# Nanobody design against the PpiC domain of SurA

Target, the PpiC domain of the chaperone SurA from Aromatoleum aromaticum: GEEFELAHILIRVPEAATQQQMAGLVARAETAKQRLNSGDDFARVAASYSDAPDAMNGGALGWRSRDRLPPLFAEAVRELSPGSVSPVLRSSAGLHIVKLLD

Starting nanobody binder, numbered sequentially along the chain: QLQLVESGGGLVQAGGSLRLSCTASGRIYFMGWFRQGPGKEREFVALIVWSGGSTYYADSVKGRFTISRDNAKNTLYLQMNSLKSEDTAVYYCAAINNLRPGGILYFYWGKGTRVTVSS

Predicted structure:
């Protein structure tokens, strides 16, 4: 099947986040997105912003087939061209930005 | 269903000021301003928590722009001072009224109001 080389940033949202905490996390995710859109290296932004374990490896998820992606990422990747980043996405774990590397 | 209507855009000289408004027709948890310059992606400008009034700003506008709201009028404002040519964009009001998982974060957008900063 079709494979994608992906990287991502996760900004964790606590289970019982208040509206104020959530707004701060949204602002943090948008700041990360702005740095990406201004040309900052994704791996560097991931190291600074991502709460995921792969942040230490630049957010790299490696090559994934479509059926091995979470549905949220699979939908976001459908609209991306290589080198572009997704909108901020919301999952139960938090806020996500996904980059299609290839 | 939430509707957002922006106003206040226009042509202004660098160093000048403008005040944008956005009137909402319904219940809000967070509102904010985004902008899209020519050939650029839509980018975050500022966010306000409706009930408590906490504010957050993009680095590029801190110290120059002030987001605020008037609960009685259900209206969001953006005071833009010390305008630069880089601030030229269509400015969009955005609202978040549902933070449940499973999608793109923002659900409601206004039509936008154009701001042009001339040198």
């Amino acid at each position: 099947g079709e494979e994608f080389e992906l990287a991502h940033i996760l900004i964790r949202v606590p289970e019982a986040a208040t509206q104020q905490q959530m707004a701060g996390l949204v602002a943090r995710a948008e700041t990360a997105k702005q740095r990406l859109n201004s040309g900052d290296d994704f791996a560097r932004v991931a190291a600074s912003y991502s709460d995921a374990p792969d942040a230490m490896n630049g957010g790299a998820l490696g090559w994934r087939s479509r059926d091995r992606l979470p549905p949220l990422f699979a939908e976001a990747v459908r609209e991306l061209s290589p080198g572009s980043v997704s909108p901020v996405l919301r999952s139960s774990a938090g806020l996500h930005i996904v980059k299609l590397l290839d | 269903q939430l509707q957002l209507v922006e106003s206040g855009g226009g042509l202004v000289q660098a160093g000048g000021s403008l005040r944008l408004s956005c009137t909402a027709s319904g219940r809000i948890y967070f509102m904010g301003w985004f902008r899209q310059g020519p050939g650029k992606e839509r980018e975050f400008v500022a966010l306000i928590v409706w009930s408590g009034g906490s504010t957050y700003y993009a680095d590029s506008v801190k110290g120059r722009f002030t987001i605020s709201r008037d609960n009685a009028k259900n209206t969001l404002y953006l005071q833009m001072n010390s305008l630069k040519s880089e601030d030229t964009a269509v400015y969009y009001c955005a609202a978040i009224n549902n933070l449940r998982p499973g999608g793109i974060l923002y659900f409601y957008w206004g039509k936008g109001t154009r701001v042009t900063v001339s040198s």

All structures and effects on binding were computed rather than measured, and may be mistaken.

1. Applied to the starting binder, p.Leu99Ile was predicted to benefit binding. Both side chains lay against target Met22, with a backbone hydrogen bond to Arg90, so these contacts did not explain the gain. Nearby, binder Phe30 traded target Gln19 for the more hydrophobic Val26, which may have helped. This mutant became the template.

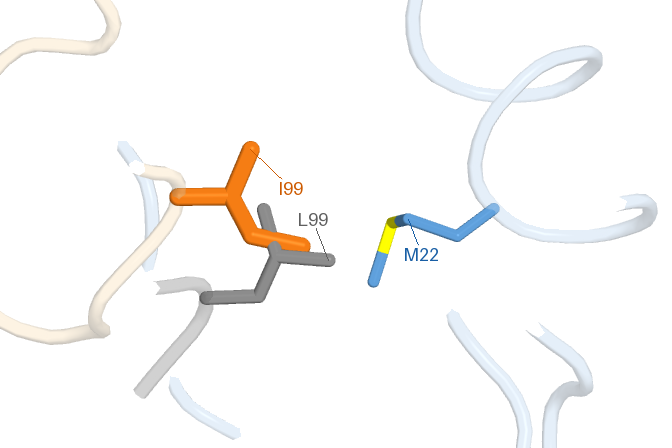
The p.Leu99Ile change beside target Met22, with the old side chain gray, the new one orange and the target blue. Each close-up shows one of several predicted models, with close polar atoms joined by dashes; some don't hold up in repeat predictions, and the text doesn't count them.

2. The p.Phe30Leu/p.Ile99Leu mutant was expected to bind less strongly than the template. Binder Phe30 had covered target Met22, Ala23 and Val26, whereas the smaller leucine missed Met22. Binder residue 99 also lost its backbone hydrogen bond to target Arg90. Either loss could have mattered.

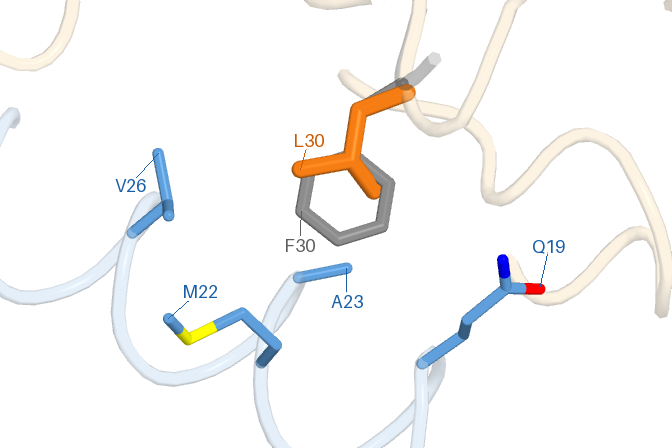
The p.Phe30Leu change with target Gln19, Met22, Ala23 and Val26.

3. The predicted consequence of p.Tyr29Ala/p.Ile99Leu was weakened binding. Binder residue 29 only grazed target Gln19, before and after. Residue 99 lost its hold on target Met22 and Arg90, a plausible cause, though either change might have loosened it.

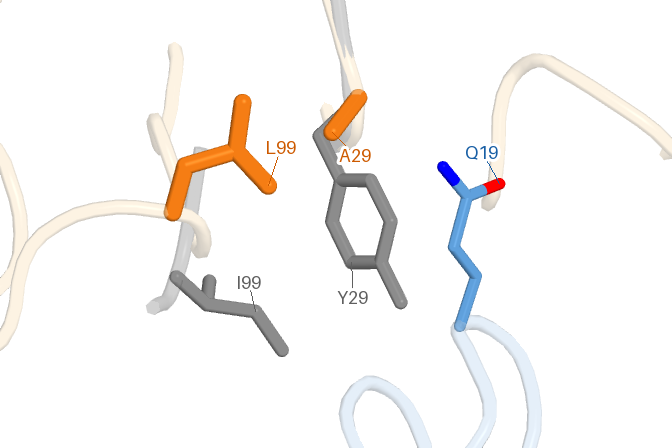
The p.Tyr29Ala/p.Ile99Leu changes near target Gln19, with the old binder laid onto the new pose.

4. In the template, p.Gly52Asp/p.Ile99Leu was predicted to be neutral for binding. Binder residue 52 made no lasting contact in either form, and Leu99 retained the contacts with target Met22 and Arg90. Leucine was thus not always costly here. The template kept Gly52 and Ile99.

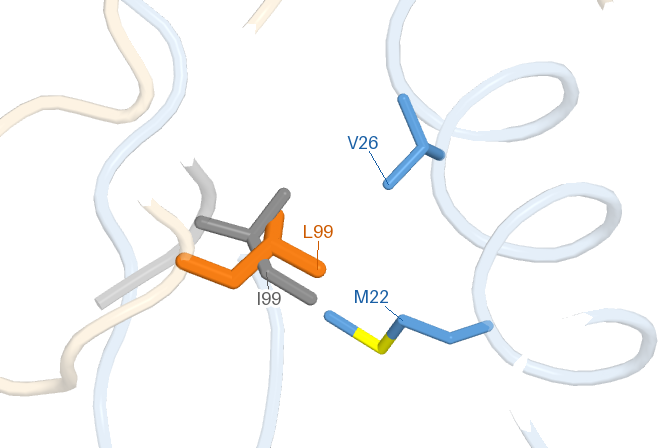
The p.Ile99Leu change with target Met22 and Val26.

5. The p.Tyr56Leu/p.Gly102Pro mutant was expected to bind more strongly, and became the template. Binder Tyr56 had rested on target Gly24 and Ala27, which leucine only brushed. Binder Pro102, lacking an amide hydrogen, gave up glycine's backbone bond to target Arg90 and skimmed Leu72 and Arg90. These lighter contacts did not explain the gain. Proline may have stiffened the loop, but neither change was tested alone.

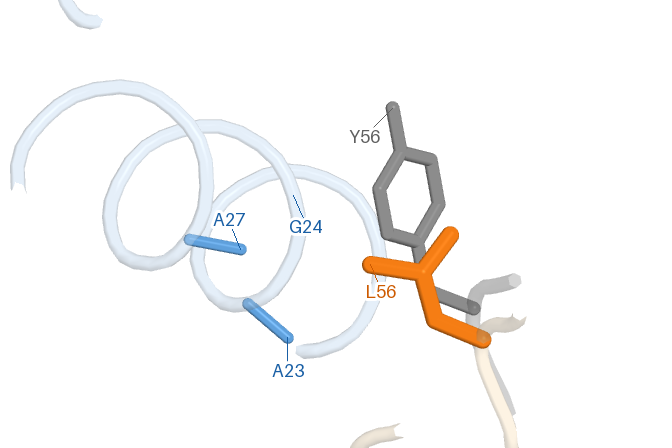
The p.Tyr56Leu change with target Ala23, Gly24 and Ala27.

6. The computed consequence of p.Pro101Thr was preserved binding. Like proline, threonine lay against target Arg90 and Ser91, and it added a hydrogen bond to Arg90. That bond perhaps only repaid the cost of displacing water. The change was not kept.

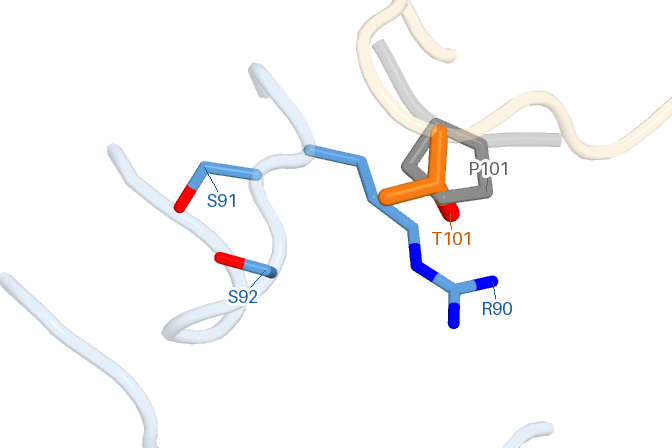
The p.Pro101Thr change with target Arg90, Ser91 and Ser92.

7. Applied to the template, p.Pro101Asp/p.Ile104Met was predicted to be neutral. Binder Asp101 touched target Arg90 but lost Ser91. Where binder Ile104 had met only target Pro87, the longer methionine also reached Leu72, Glu75, Ala76 and Leu89. The wider footprint brought no net benefit, and neither change was retained.

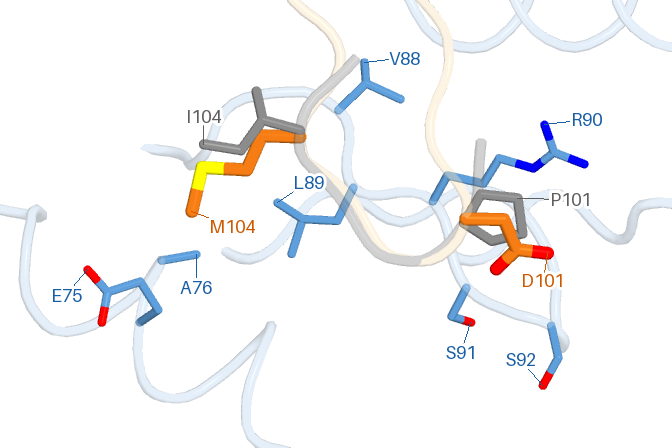
The p.Pro101Asp/p.Ile104Met changes with target Glu75, Ala76 and Val88 through Ser92.

8. The p.Phe30Met/p.Ser51Gln mutant was expected to bind about as strongly as the template. Binder Met30 covered target Met22, Ala23 and Val26 as phenylalanine had, suggesting that hydrophobic reach mattered more than a ring. Binder Gln51 made a backbone hydrogen bond to target Gln19, which serine had scarcely reached. The template stayed unchanged.

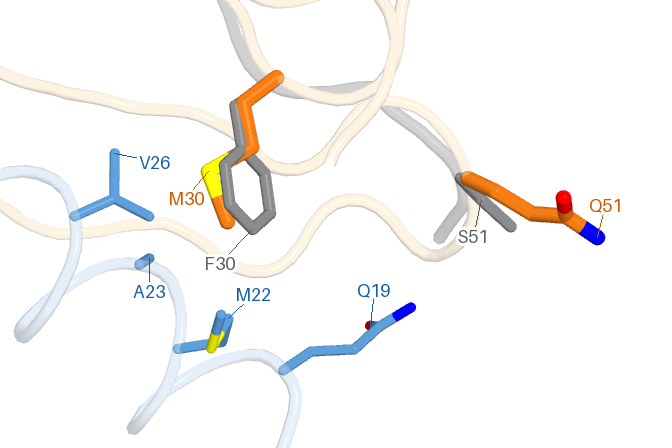
The p.Phe30Met/p.Ser51Gln changes with target Gln19, Met22, Ala23 and Val26.

9. The modelled consequence of p.Pro101Asp/p.Leu105Val was strengthened binding. Binder Asp101 kept proline's contacts with target Arg90 and Ser91, adding a salt bridge to Arg90 and a hydrogen bond to the Ser92 backbone. Binder Val105 shed leucine's contacts with target Arg90 and Leu95 but still met Val26 and Val88, with a backbone bond to the latter. Charge pairing, an easier fit for valine, or both may have helped. Both changes entered the template.

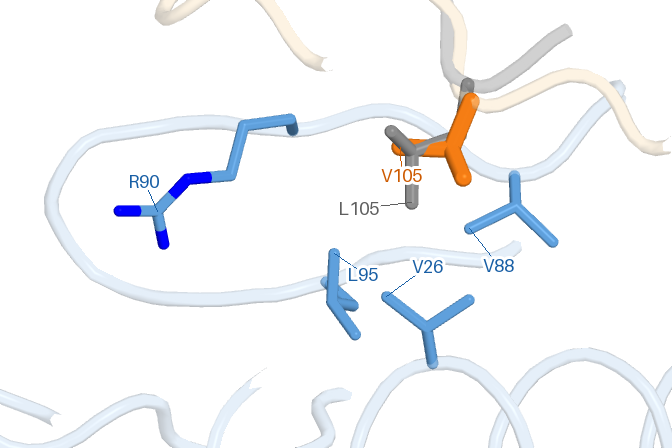
The p.Leu105Val change with target Val26, Val88, Arg90 and Leu95.

10. In this template, p.Gly103Glu/p.Phe107His was predicted to be highly detrimental to binding. Binder Gly103 had paired backbones with target Arg90, while binder Phe107 lay against target Val26 and Glu30. The mutant could not be placed reliably, so its contacts were unknown. Crowding at the glycine and lost hydrophobic packing were both possible causes.

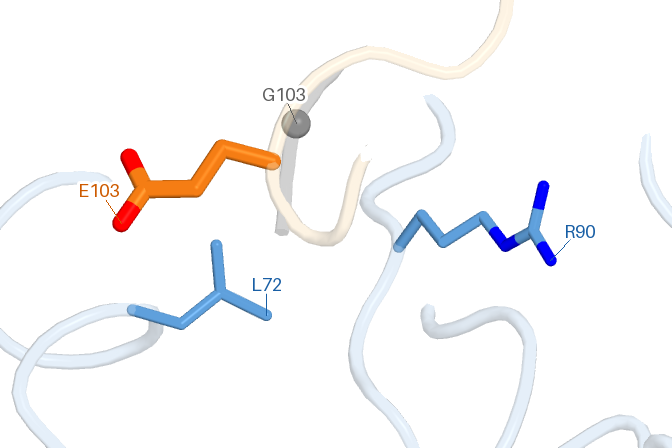
The p.Gly103Glu change with target Leu72 and Arg90.

11. The p.Ile96Tyr/p.Phe107Trp mutant was expected to bind far less strongly. Binder Ile96 and Phe107 had both pressed against target Val26, so two larger aromatic side chains may have overfilled that space. No trustworthy pose emerged to confirm this.

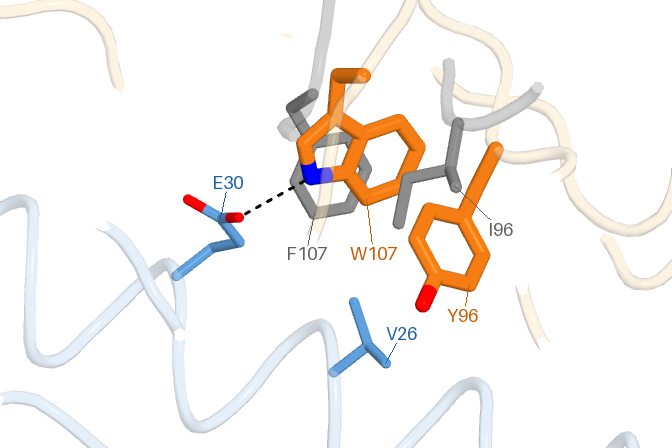
The p.Ile96Tyr/p.Phe107Trp changes with target Val26 and Glu30.

12. The predicted effect of p.Tyr29His/p.Ser54Lys was weakened binding. The shorter binder His29 lost tyrosine's hydrogen bond to target Gln19, and binder Lys54 only brushed target Gln20, where serine had sat closely. Binder Asp101 also lost its packing with target Arg90 and Ser91 and its bond to Ser92. Any of these losses could have contributed.

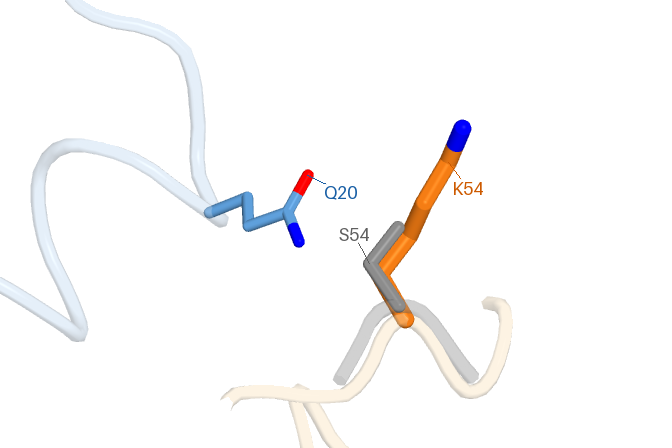
The p.Ser54Lys change with target Gln20.

13. Applied to the template, p.Phe30Met/p.Gly103Asp was predicted to be severely detrimental. Binder residue 30 still met target Met22 and Ala23, and binder residue 103 kept its backbone bond to target Arg90. However, binder Ser54 and Val105 lost target Gln20 and Val26, respectively. Since Met30 had been tolerated in mutant 8, aspartate was the likelier cause, though it was not isolated.

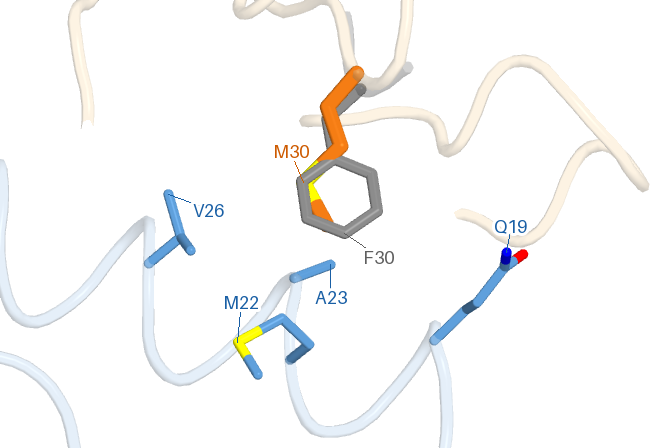
The p.Phe30Met change with target Gln19, Met22, Ala23 and Val26.

14. The p.Asp101Ser mutant was expected to bind about as strongly as the template. Serine still touched target Arg90 but lost the salt bridge and the contacts with Ser91 and Ser92. The charge therefore seemed dispensable, pointing to Val105 as the likelier source of the gain in mutant 9. Renewed contacts of binder Phe30 and Ile99 with target Val26 and Arg90, respectively, may also have compensated. The template kept Asp101.

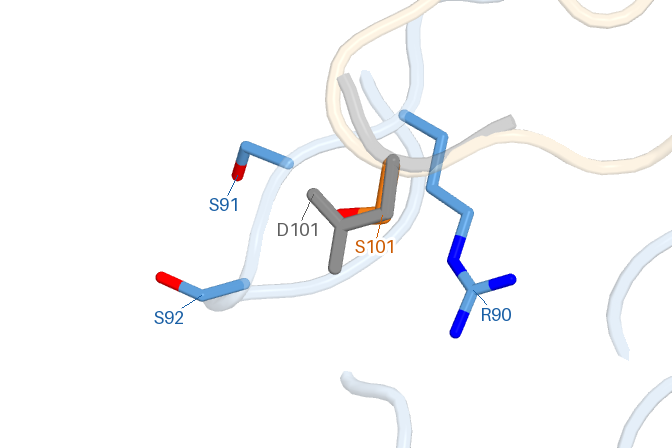
The p.Asp101Ser change with target Arg90, Ser91 and Ser92.

15. The computed consequence of p.Tyr29Glu/p.Val105Ile was greatly weakened binding. Binder Glu29 lost the hydrogen bond to target Gln19. Binder Ile105 stayed bonded to the target Val88 backbone but leaned on Arg90 instead of Val26, and binder Asp101 lost the same contacts as in mutant 12. The extra bulk may have displaced the loop, although the two changes could not be separated.

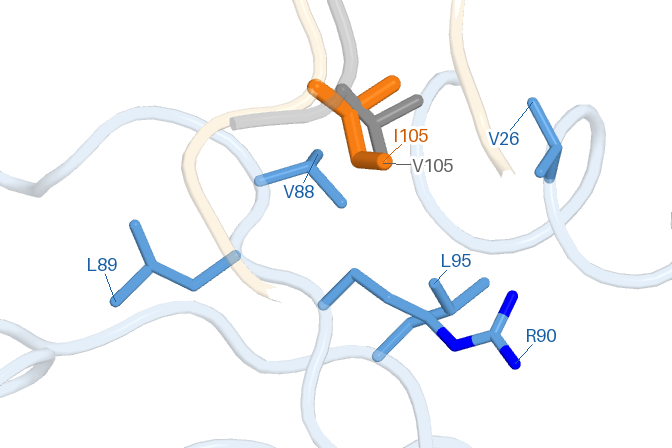
The p.Val105Ile change with target Val26, Val88, Leu89, Arg90 and Leu95.

16. On its own, p.Gly103Val was predicted to be detrimental to binding. The backbone bond to target Arg90 survived, but binder Val105 again lost target Val26. All three mutants replacing this glycine fared worse, suggesting that a side chain here, charged or not, disturbed the loop's fit.

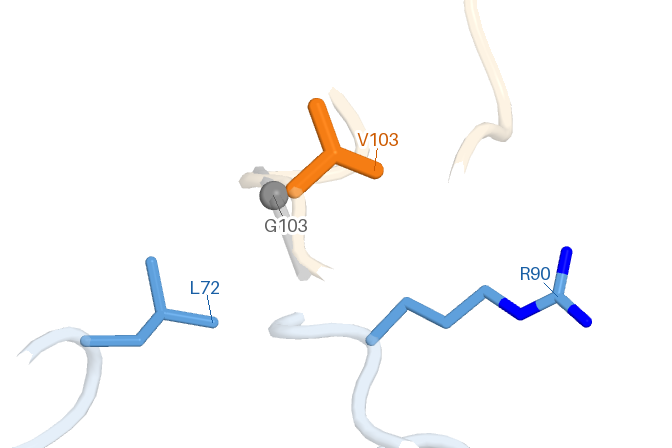
The p.Gly103Val change with target Leu72 and Arg90.

17. The p.Phe107Arg mutant was expected to bind far less strongly. Phenylalanine had covered target Val26 and Glu30. Arginine made no lasting contact, even with the oppositely charged Glu30, and the binder shifted, losing the salt bridge from its Glu41 to target Arg35. This site apparently needed nonpolar packing more than a complementary charge.

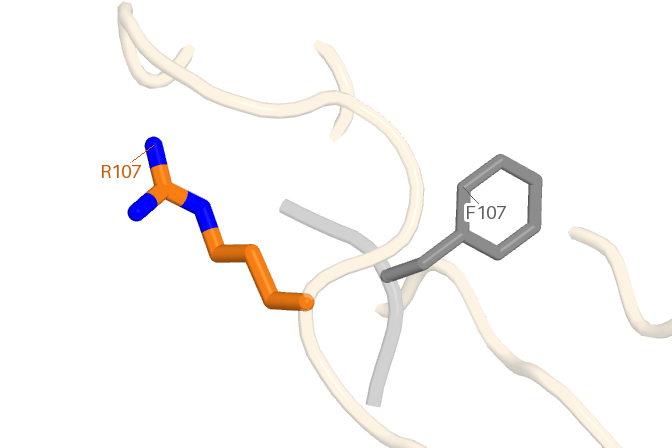
The p.Phe107Arg change, with the old binder laid onto the new pose.

The best design was mutant 9, carrying p.Tyr56Leu/p.Leu99Ile/p.Pro101Asp/p.Gly102Pro/p.Leu105Val, and it was predicted to bind far better than the starting nanobody.

Final sequence: QLQLVESGGGLVQAGGSLRLSCTASGRIYFMGWFRQGPGKEREFVALIVWSGGSTLYADSVKGRFTISRDNAKNTLYLQMNSLKSEDTAVYYCAAINNIRDPGIVYFYWGKGTRVTVSS

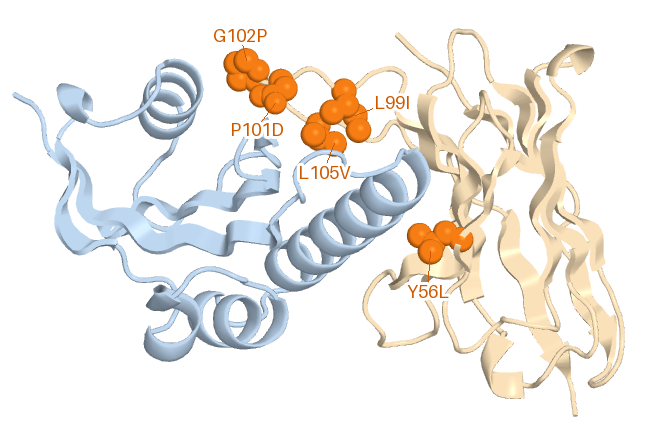
The final complex, with the target pale blue, the binder pale orange and side chains differing from the start as orange spheres.

The predictions favored a binder that covered the target helix around Met22, Ala23 and Val26 with hydrophobic side chains while pairing backbones with target Val88 and Arg90. On the binder, that meant glycine at 103, compact valine at 105 and phenylalanine at 107, supported by isoleucines at 96 and 99 and by phenylalanine, or perhaps methionine, at 30. Leu56 and Pro102 were favored as a pair. Position 101 accepted small polar residues without requiring a charge, and Tyr29, bonded to target Gln19, seemed worth keeping, though it was never changed alone. The predictions disfavored a side chain at binder position 103 and arginine at 107 and, on the weaker evidence of paired changes, extra bulk at 96, 105 and 107, where the binder closed around target Val26.